# Lecture Notes: A Designed Minibinder Against a Cupin-Family Protein

The target was a putative sugar epimerase of the cupin superfamily from Actinomycetes; the sequence shown may be one domain of a larger protein. Cupins are known for their compact beta-barrel fold.

Target sequence: MRSDDLIASLDLAPHPEGGCFRRVYTSPLSLGDRAAVTSIYYLMTSAQPEGRLHRNRSDILHYHLEGGPIDYLLLGPDGDLRHERLHADRRDLLVPGGCWKASRLPAGVTYALVAEVVTPGFDFADHEFGTEAALAGSPHLDELRPFLHP

The binder was a small designed protein of 88 residues.

Starting binder sequence: MRRGLEMTVEPKERDGRPVSEHRIRYRGQTYVLVAEKIDPDSDSQRARVVEVRGSGGDISPELKSYLEMLAAYAMFFGLPAFEEWLER

Computed backbone of the complex, before any changes:
């Protein structure tokens, strides 16, 4: 399968929130107490076609590289839920810092390869796992519940 | 997905605060990570890794980032959830 070739050729490691990834770049420049920029390859496959809900303090730019479409569910700090799709006809998406993000492959799609660029650079202290408690009171809880940890 | 990955977790205390000590074996090397919850009285699921040490010298930023994610995942969702994920 093409996704197996990508995992091998890009040296991707599995992510506990879903998909496979590898850090590509860590800027030697600083922005406060972070690298100025970090970036990854991120691969989602039909074997685990969902990315778990999470939030980061930093902005994350997404660029579709290869494969089928990938969907994002984005819950902003204002409580609004947006649906965005990346593929050949729209290849870039900004998820601003503070937004919850979940992702999935549409039915019938076998993989999607995305570059993610994080600024200020990724530090795990800025990462937050999605939980039902974090969504308490949201009218979108039922739609987002499949993207939480069981 | 095993990839030579094993983890044990031990609760500990550091400067009066609860921490979690993770011993991770990855690709034949052993690493110890010490993590603590950020805002532990809240429902927020954020963590800070306060120490990372390896048996074989300097740890690349890429490897450090990966080990931190694994440690925090096990801290918040438990070692059984981590082990279940490994079996996928």
């Amino acid at each position: 399968m093409r996704s197996d070739d990508l995992i091998a050729s890009l040296d991707l490691a599995p992510h506990p929130e879903g998909g496979c990834f590898r850090r590509v770049y860590t800027s030697p420049l600083s922005l406060g107490d972070r690298a100025a920029v970090t970036s990854i390859y991120y691969l989602m496959t039909s074997a685990q076609p969902e990315g778990r809900l999470h939030r980061n303090r930093s902005d994350i730019l997404h660029y579709h590289l290869e494969g089928g479409p990938i969907d994002y569910l984005l819950l902003g700090p204002d409580g609004d839920l947006r649906h965005e799709r990346l593929h050949a006809d729209r290849r870039d998406l900004l998820v601003p810092g503070g937004c919850w993000k979940a992702s999935r492959l549409p039915a019938g799609v076998t993989y999607a390869l995305v570059a993610e660029v994080v600024t200020p650079g990724f530090d795990f202290a800025d990462h937050e796992f999605g939980t039902e408690a974090a969504l308490a009171g949201s009218p979108h809880l039922d739609e987002l519940r499949p993207f939480l940890h069981p | 997905m095993r990839r030579g990955l094993e983890m044990t977790v031990e609760p500990k205390e550091r400067d009066g605060r609860p921490v979690s000590e993770h011993r991770i074996r990855y690709r034949g090397q052993t690493y110890v990570l010490v993590a603590e919850k950020i805002d532990p009285d809240s429902d927020s699921q954020r963590a800070r890794v306060v120490e990372v040490r390896g048996s074989g010298g300097d740890i690349s930023p890429e490897l450090k980032s990966y080990l931190e994610m694994l440690a925090a995942y096990a801290m918040f969702f438990g070692l059984p959830a981590f082990e279940e994920w490994l079996e996928r």

The site combined several stretches of the target chain. One ran from Asp11 to Pro16 and brought an acidic residue, a histidine and two prolines. A neighboring strand carried Phe21, Arg22 and Arg23. A third stretch, from Phe122 to Thr131, held Phe124, Phe129 and the acidic Glu128. Arg52, Arg55 and His149 lay at the edges. The surface was therefore greasy in places and charged in others.

The starting binder met it mostly through helix 1, with help from helix 2 and a loop around residues 43 to 46. All structures and all verdicts on binding below came from computer prediction; nothing was measured in a laboratory. Each mutant carried its substitutions into the best design so far, called the working design.

1. Engineered into the working design, the D43N, F77N and R88I substitutions were predicted to loosen binding to the target. In the binder's loop, Asp43 had packed on the target's Ala133, and Asn43 still did. In helix 1, Phe77 had packed on Phe129 and His149; Asn77 kept only a hydrogen bond to His149. At the chain end, Arg88 had sat near the like-charged Arg52, while Ile88 merely grazed Ile7. Binder Met69 also lost Phe129. A small polar side chain was probably a poor substitute for an aromatic ring beside Phe129, though the three changes were not separated. The working design stayed as it was.

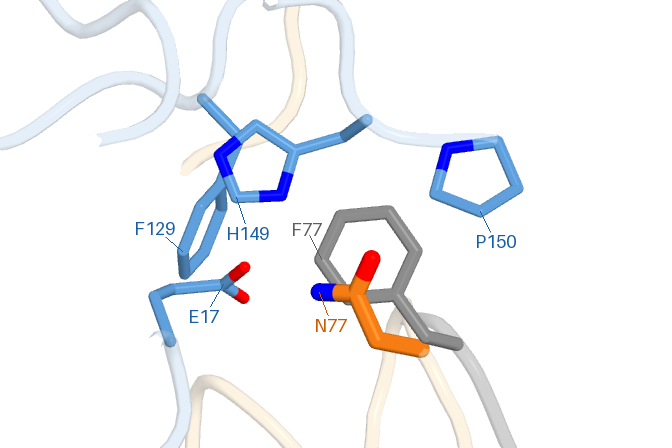
Close-up of F77N, with the old side chain in gray, the new one in orange and target residues Phe129 and His149 among those in blue. Throughout, dashed lines are the polar contacts of just the one model drawn; the discussion ignores those that don't recur across predictions.

2. Predicted binding outlook for the D43S, R46P and E62I mutant: likely negative. Ser43 exchanged the contact with Ala133 for a hydrogen bond to the backbone of Phe129. Loop residue Arg46 had packed on the target's Glu128, and Pro46 held no lasting contact. In helix 1, Ile62 packed on Arg23 just as Glu62 had. Next to the new proline, binder Gln45 lost its backbone pairing with Phe129 and its packing on Phe129 and Thr131. Proline is rigid and may have disturbed this loop. None of the three was kept.

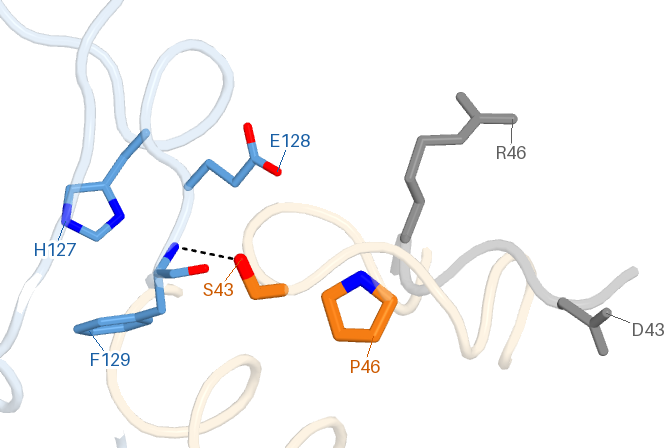
Close-up of D43S and R46P near target residues His127, Glu128 and Phe129, with the old binder laid onto the new pose.

3. Relative to the working design, Y66F and L70R together were predicted to make the interaction with the target much weaker. Both residues sat in helix 1. Tyr66 had packed on the target's Ala13 and Phe21 and hydrogen-bonded to the backbone of Pro14; Leu70 had packed on Pro16. For the mutant, the prediction settled on no trustworthy pose, so no new contacts could be read. The pair removed a hydroxyl and put a charge where a greasy side chain had been, and either loss could have contributed. The working design was unchanged.

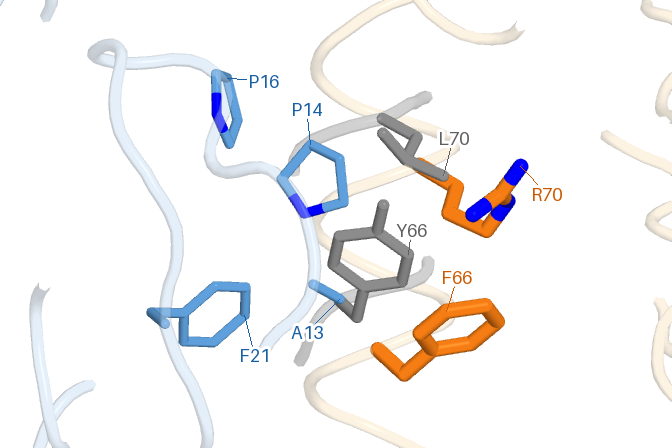
Close-up of Y66F and L70R, with target residues Ala13, Pro14, Pro16 and Phe21.

4. Engineered into the working design, the R46E and W85Y substitutions were predicted to loosen binding to the target severely. Glu46 lost the loop contact that Arg46 had made with Glu128. In helix 2, Tyr85 kept what Trp85 had: packing on Pro14, His15 and Pro16, and a hydrogen bond to the backbone of His15. Around them, Ile38 left Ala125, Ser44 lost its hydrogen bond to Glu128, and Gln45 gave up its backbone pairing with Phe129 for a side-chain hydrogen bond to that residue's backbone. Two negative charges, Glu46 and the target's Glu128, would be expected to repel. Neither substitution went forward.

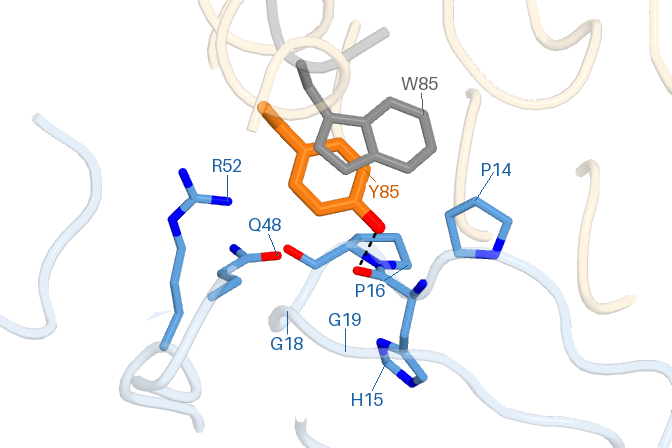
Close-up of W85Y, with target residues Pro14, His15 and Pro16 among those drawn.

5. Predicted binding outlook for the R27M, Y73F and R88Q mutant: likely negative. Loop residue Arg27 had formed a salt bridge with the target's Asp11; Met27 touched nothing steadily. In helix 1, Tyr73 had packed on Pro16, Phe129 and His149 and hydrogen-bonded to His149. Phe73 kept Pro16 and His149 but lost Phe129 and the hydrogen bond. Gln88 only brushed Gln48, and Trp85 lost its hydrogen bond to the backbone of His15. An uncharged methionine could not replace the charge pairing at Asp11, a likely part of the cost. The earlier residues were retained.

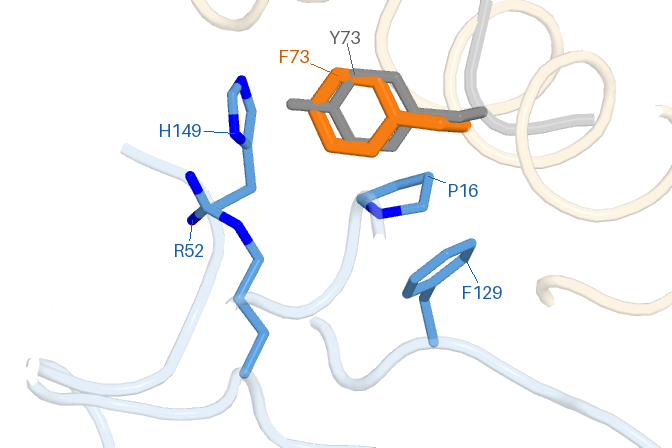
Close-up of Y73F, with target residues Pro16, Arg52, Phe129 and His149.

6. Relative to the working design, R46Y and W85T together were predicted to make the interaction with the target weaker. Tyr46 was well occupied: it hydrogen-bonded to Arg55 and packed on Arg57, Asp126, His127 and Glu128. Thr85, however, kept none of the contacts Trp85 had made with Pro14, His15 and Pro16. The pose shifted, and the contacts from Ile38 to Ala125 and from Ser44 to Glu128 disappeared, as did the backbone pairing of Gln45. Threonine was probably too small to cover the surface that tryptophan had covered. The working design stood.

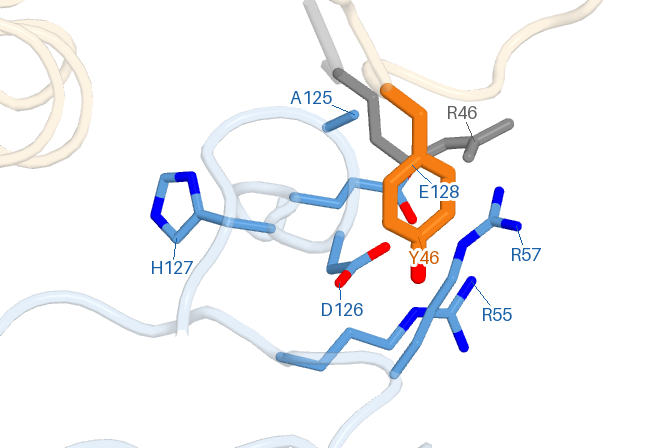
Close-up of R46Y, with target residues Arg55, Arg57, Asp126, His127 and Glu128 among those drawn.

7. Engineered into the working design, the R46G, Y66R and A72R substitutions were predicted to loosen binding to the target severely. Arg46 had packed on Glu128. Tyr66 had packed on Ala13 and Phe21 and hydrogen-bonded to the backbone of Pro14. Ala72, also in helix 1, had packed on Phe124 and Phe129. No reliable pose emerged, so the fate of each contact was unknown. Replacing the small Ala72 with a long, charged arginine beside two phenylalanines was a plausible source of trouble, but the mutant did not isolate it. All three changes were dropped.

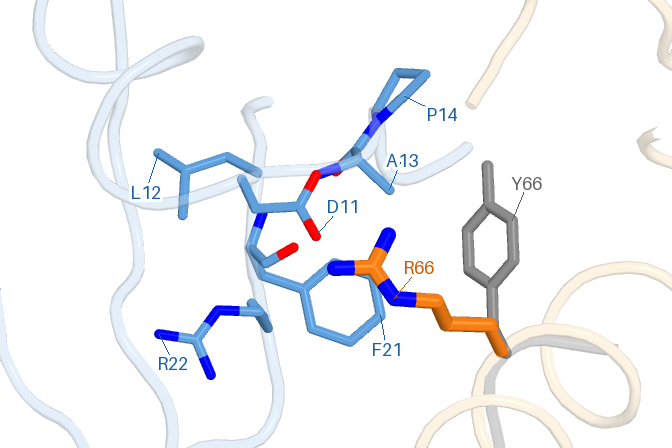
Close-up of Y66R laid onto the earlier design's pose, with target residues Asp11, Ala13, Pro14, Phe21 and Arg22 among those drawn.

8. Predicted binding outlook for the S44A and E62R mutant: likely negative. Ser44 had hydrogen-bonded to the target's Glu128; Ala44 only skimmed it. Glu62 had packed on Arg23. Arg62 packed on Arg22 and Arg23 and gained a salt bridge with Asp11, but it also lay close to the like charge of Arg22. Ser65 lost its hydrogen bond to Arg23, and Trp85 lost the one to the backbone of His15. Adding positive charge beside the target's arginines may have offset the new salt bridge. The working design kept Ser44 and Glu62.

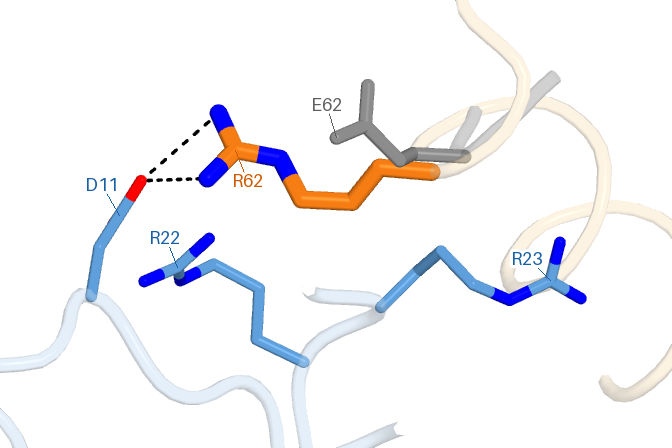
Close-up of E62R, with target residues Asp11, Arg22 and Arg23.

9. Relative to the working design, Q45L, E68V and R88W together were predicted to make the interaction with the target much weaker. Leu45 still packed on Phe129 and Thr131 but lost the backbone pairing with Phe129. Val68 packed on Phe124, as Glu68 had from helix 1, and Trp88 found Gln48. Met69 moved from His127 and Phe129 to Phe21, Leu70 lost Pro16, and Tyr73 gained a hydrogen bond to Arg52. These mixed changes did not fully explain so large a predicted drop. Nothing was carried forward.

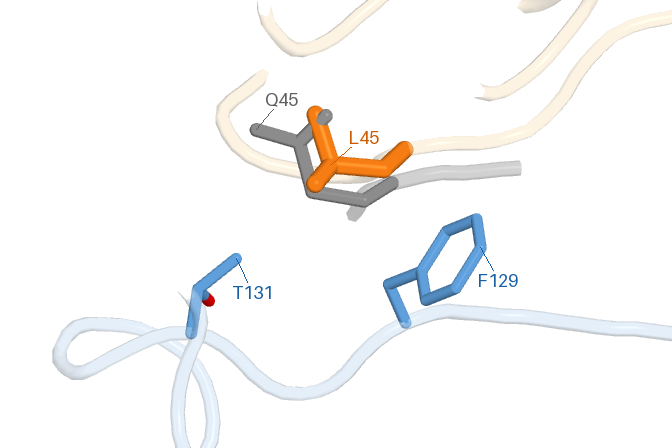
Close-up of Q45L, with target residues Phe129 and Thr131.

10. Engineered into the working design, the I38L, Q45R and Y66R substitutions were predicted to tighten binding to the target. Leu38 touched Ala125 more lightly than Ile38 had. Arg45 kept Gln45's backbone pairing with Phe129 and its packing on Phe129 and Thr131, and added a hydrogen bond to the backbone of Gly130. Arg66 gave up Phe21 and Pro14 but formed a salt bridge with Asp11, hydrogen-bonded to that residue's backbone, and packed on Ala13 and Arg22, despite the like charge of Arg22. The pose shifted: Val49 reached Phe124 and Ser65 reached Phe21, while Asp43 lost Ala133 and Ser44 its hydrogen bond to Glu128. Opposite charges at Asp11 probably helped. All three substitutions entered the working design.

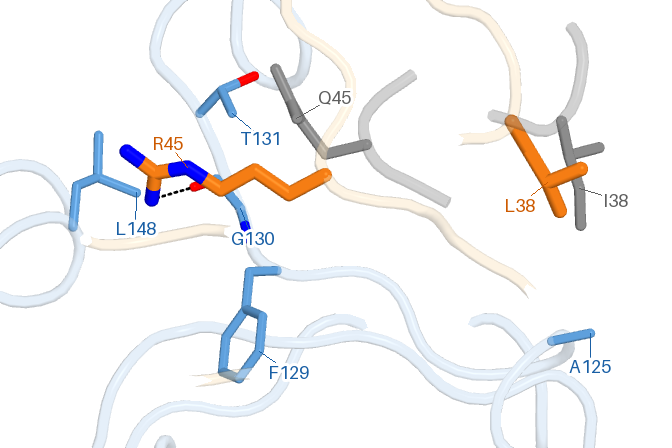
Close-up of Q45R and I38L, with target residues Ala125, Phe129, Gly130 and Thr131 among those drawn.

11. Predicted binding outlook for the R45Q, R66Y and W85Y mutant: likely strongly negative. The first two substitutions restored the starting residues, while Leu38 remained. Gln45 lost the hydrogen bond to the backbone of Gly130. Tyr66 lost the salt bridge with Asp11 and returned to Ala13, Phe21 and the backbone of Pro14. Trp85 had by then packed only on Pro14; Tyr85 packed on Pro14 and Cys20. The pose shifted again, and Val49 lost Phe124. Losing the charge pairing at Asp11 was a likely cost, though W85Y clouded the comparison. The working design kept Arg45, Arg66 and Trp85.

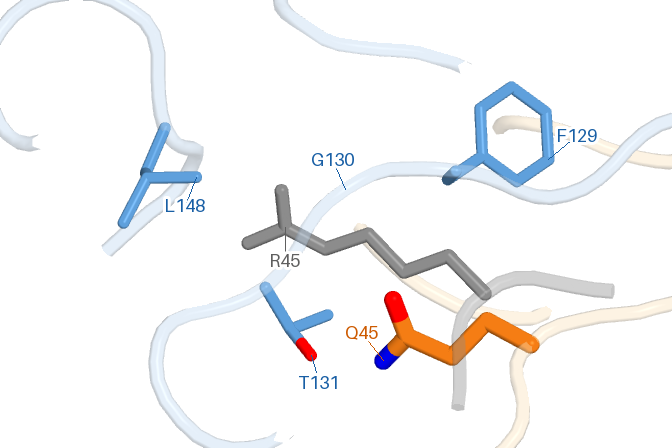
Close-up of R45Q, with target residues Phe129, Gly130 and Thr131 among those drawn.

12. Relative to the working design, S44R and S65Q together were predicted to make the interaction with the target stronger. Ser44 had barely met Glu128; Arg44 formed a salt bridge with it, although the like-charged Arg55 was close. In helix 1, Ser65 had packed on Phe21 and Arg23. Gln65 packed on Phe21 and Phe122 and hydrogen-bonded to Arg23. Longer side chains with suitable polar groups seemed to use this surface better, but the pair was not separated. Both substitutions joined the working design.

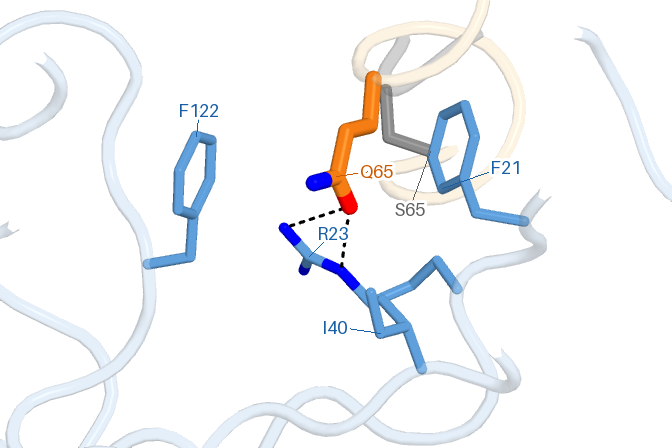
Close-up of S65Q, with target residues Phe21, Arg23, Ile40 and Phe122.

13. Engineered into the working design, the E68G and M69K substitutions were predicted to loosen binding to the target severely. Both positions were in helix 1. Glu68 had packed on Phe124, and Met69 had packed on His15, Pro16, Phe21, Phe122 and Phe124. The prediction gave no dependable pose. A charged lysine was probably unsuited to the largely greasy surroundings of Met69, while the loss of Glu68's side chain may also have mattered. Glu68 and Met69 stayed.

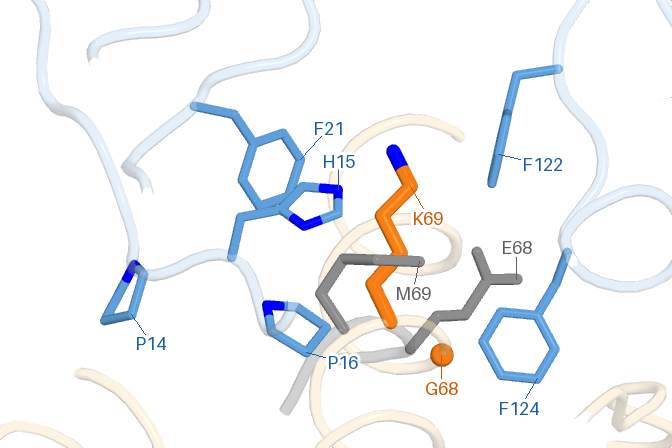
Close-up of M69K and E68G laid onto the earlier design's pose, with target residues His15, Pro16, Phe21, Phe122 and Phe124 among those drawn.

14. Predicted binding outlook for the V49T and A81F mutant: likely strongly negative. Val49, in strand 4 of the binder, had packed on the target's Phe124. Ala81, in helix 2, had made no lasting contact. The mutant had no pose that could be trusted. Threonine is more polar than valine and may have suited Phe124 less well; the contacts offered no explanation for any effect of A81F. Both changes were set aside.

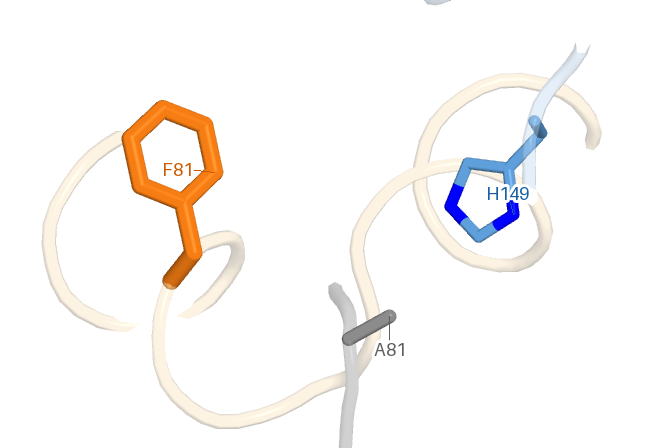
Close-up of A81F laid onto the earlier design's pose, with target residue His149.

15. Relative to the working design, R45L, Q65V and M69A together were predicted to make the interaction with the target much weaker. Arg45 had packed on Phe129 and Thr131, with a hydrogen bond to the backbone of Gly130. Gln65 had packed on Phe21 and Phe122 and hydrogen-bonded to Arg23. Met69 had packed on the greasy surface from His15 to Phe124. No convincing pose resulted. The new side chains could not make the old side-chain hydrogen bonds, and alanine offered much less surface than methionine. The working design was left alone.

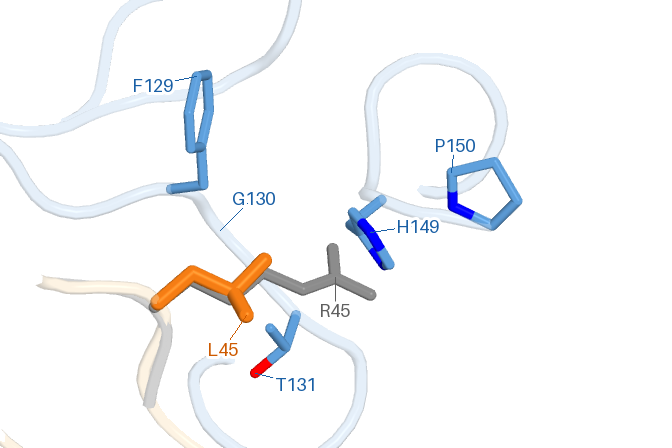
Close-up of R45L, with target residues Phe129, Gly130 and Thr131 among those drawn.

16. Engineered into the working design, the R44Y, P61N and Y73T substitutions were predicted to loosen binding to the target severely. Arg44 had formed the salt bridge with Glu128. At helix 1, Pro61 had packed on Thr26 and Tyr73 on Pro16. The mutant's pose was too uncertain to interpret. Tyrosine at position 44 had no positive charge to pair with Glu128, one possible reason among the three changes. None was adopted.

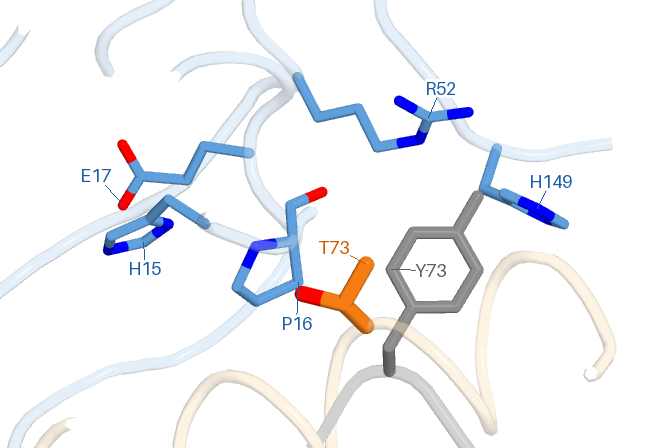
Close-up of Y73T laid onto the earlier design's pose, with target residues His15, Pro16, Arg52 and His149 among those drawn.

17. Predicted binding outlook for the A47V and R88E mutant: likely strongly negative. Ala47, in strand 4, had only grazed Phe124 and Ala125, and Arg88 had made no steady contact at all. The mutant again lacked a credible pose. The earlier contacts gave no clear reason for so large a predicted loss. Ala47 and Arg88 remained in place.

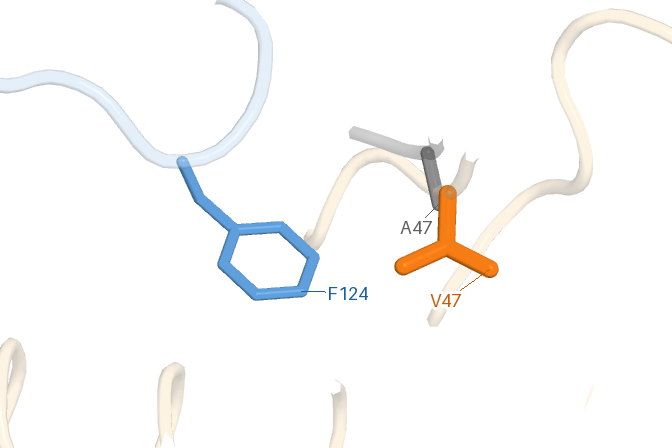
Close-up of A47V laid onto the earlier design's pose, with target residue Phe124.

18. Relative to the working design, R27Y, E68L and F77L together were predicted to make the interaction with the target much weaker. Arg27 had held its salt bridge with Asp11, Glu68 had packed on Phe124, and Phe77 had packed on Arg52, Phe129 and His149. No firm pose was found for the mutant. Tyr27 lacked the positive charge needed to pair with Asp11, which may have contributed. The working design did not change.

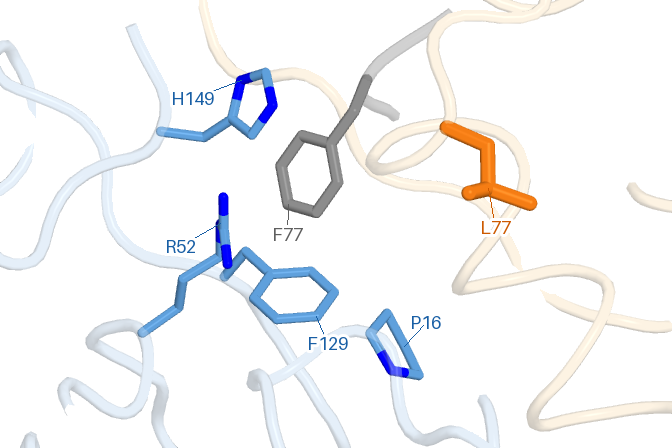
Close-up of F77L laid onto the earlier design's pose, with target residues Pro16, Arg52, Phe129 and His149.

19. Engineered into the working design, the E62L, Y73F and F77L substitutions were predicted to loosen binding to the target severely. Here the contacts could be read. Leu62 packed on Arg22 and Arg23, where Glu62 had packed on Arg23. Phe73 packed on His15 and Pro16, where Tyr73 had met Pro16. Leu77 packed on His149 and made a hydrogen bond to it through its own backbone, but lost Arg52 and Phe129. Losing the aromatic contact with Phe129 was a plausible cost, though the gains elsewhere left the size of the drop only partly explained. The three changes were rejected.

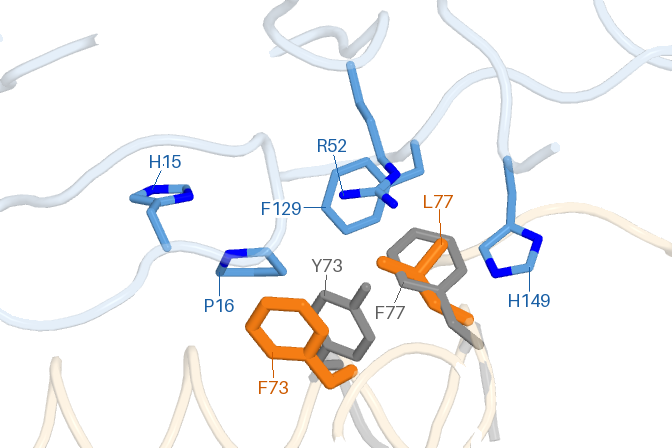
Close-up of F77L and Y73F, with target residues His15, Pro16, Arg52, Phe129 and His149.

The overall best was therefore the design that gained S44R and S65Q on top of I38L, Q45R and Y66R. It was predicted to bind far better than the starting design, and its modelled interface was confident.

Final binder sequence: MRRGLEMTVEPKERDGRPVSEHRIRYRGQTYVLVAEKLDPDSDRRRARVVEVRGSGGDISPELKQRLEMLAAYAMFFGLPAFEEWLER

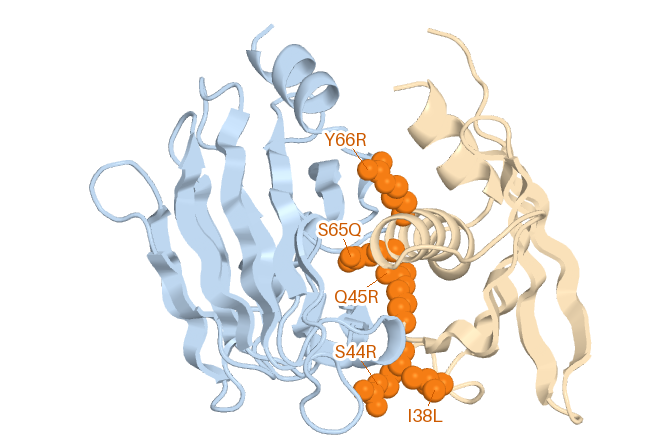
The whole final complex, with the target in pale blue, the binder in pale orange and the side chains that differ from the start as orange spheres.

What did this target want from a binder? No substitution was tested alone, so these lessons are what the predictions favored, not proven effects of single residues.

The acidic spots favored positive charge. Arg27 and Arg66 paired with Asp11, and Arg44 paired with Glu128. Both mutants that removed Arg27 were predicted to be worse. Arg66 appeared in one failed mutant as well as in the final design, so its value depended on its company. Placement mattered too: arginine at position 62 reached Asp11 but crowded the target's arginines. Glu62 remained the favored residue there.

Helix 1 carried the greasy center. Met69 covered the surface between His15 and Phe124, and neither lysine nor alanine was favored in its place. Phe77 supplied an aromatic ring beside Phe129 and His149, where asparagine and leucine both appeared in losing mutants. Tyr73, Leu70 and Ala72 were also best left alone, and Gln65 added both packing and a hydrogen bond to Arg23. Glu68 packed on Phe124, and glycine, valine and leucine all came with large predicted losses.

In the loop, Arg45 joined backbone pairing with side-chain contacts to Phe129, Thr131 and Gly130. Arg46 packed on Glu128, and proline, glutamate, tyrosine and glycine brought no predicted gain. In helix 2, Trp85 was favored over tyrosine and threonine, even when tyrosine kept similar contacts.

The predictions therefore advised against charge in the greasy center, negative charge facing Glu128, and small replacements for large contact residues. They also urged caution at quiet positions such as 47, 81 and 88, where changes accompanied losses that the contacts could not explain.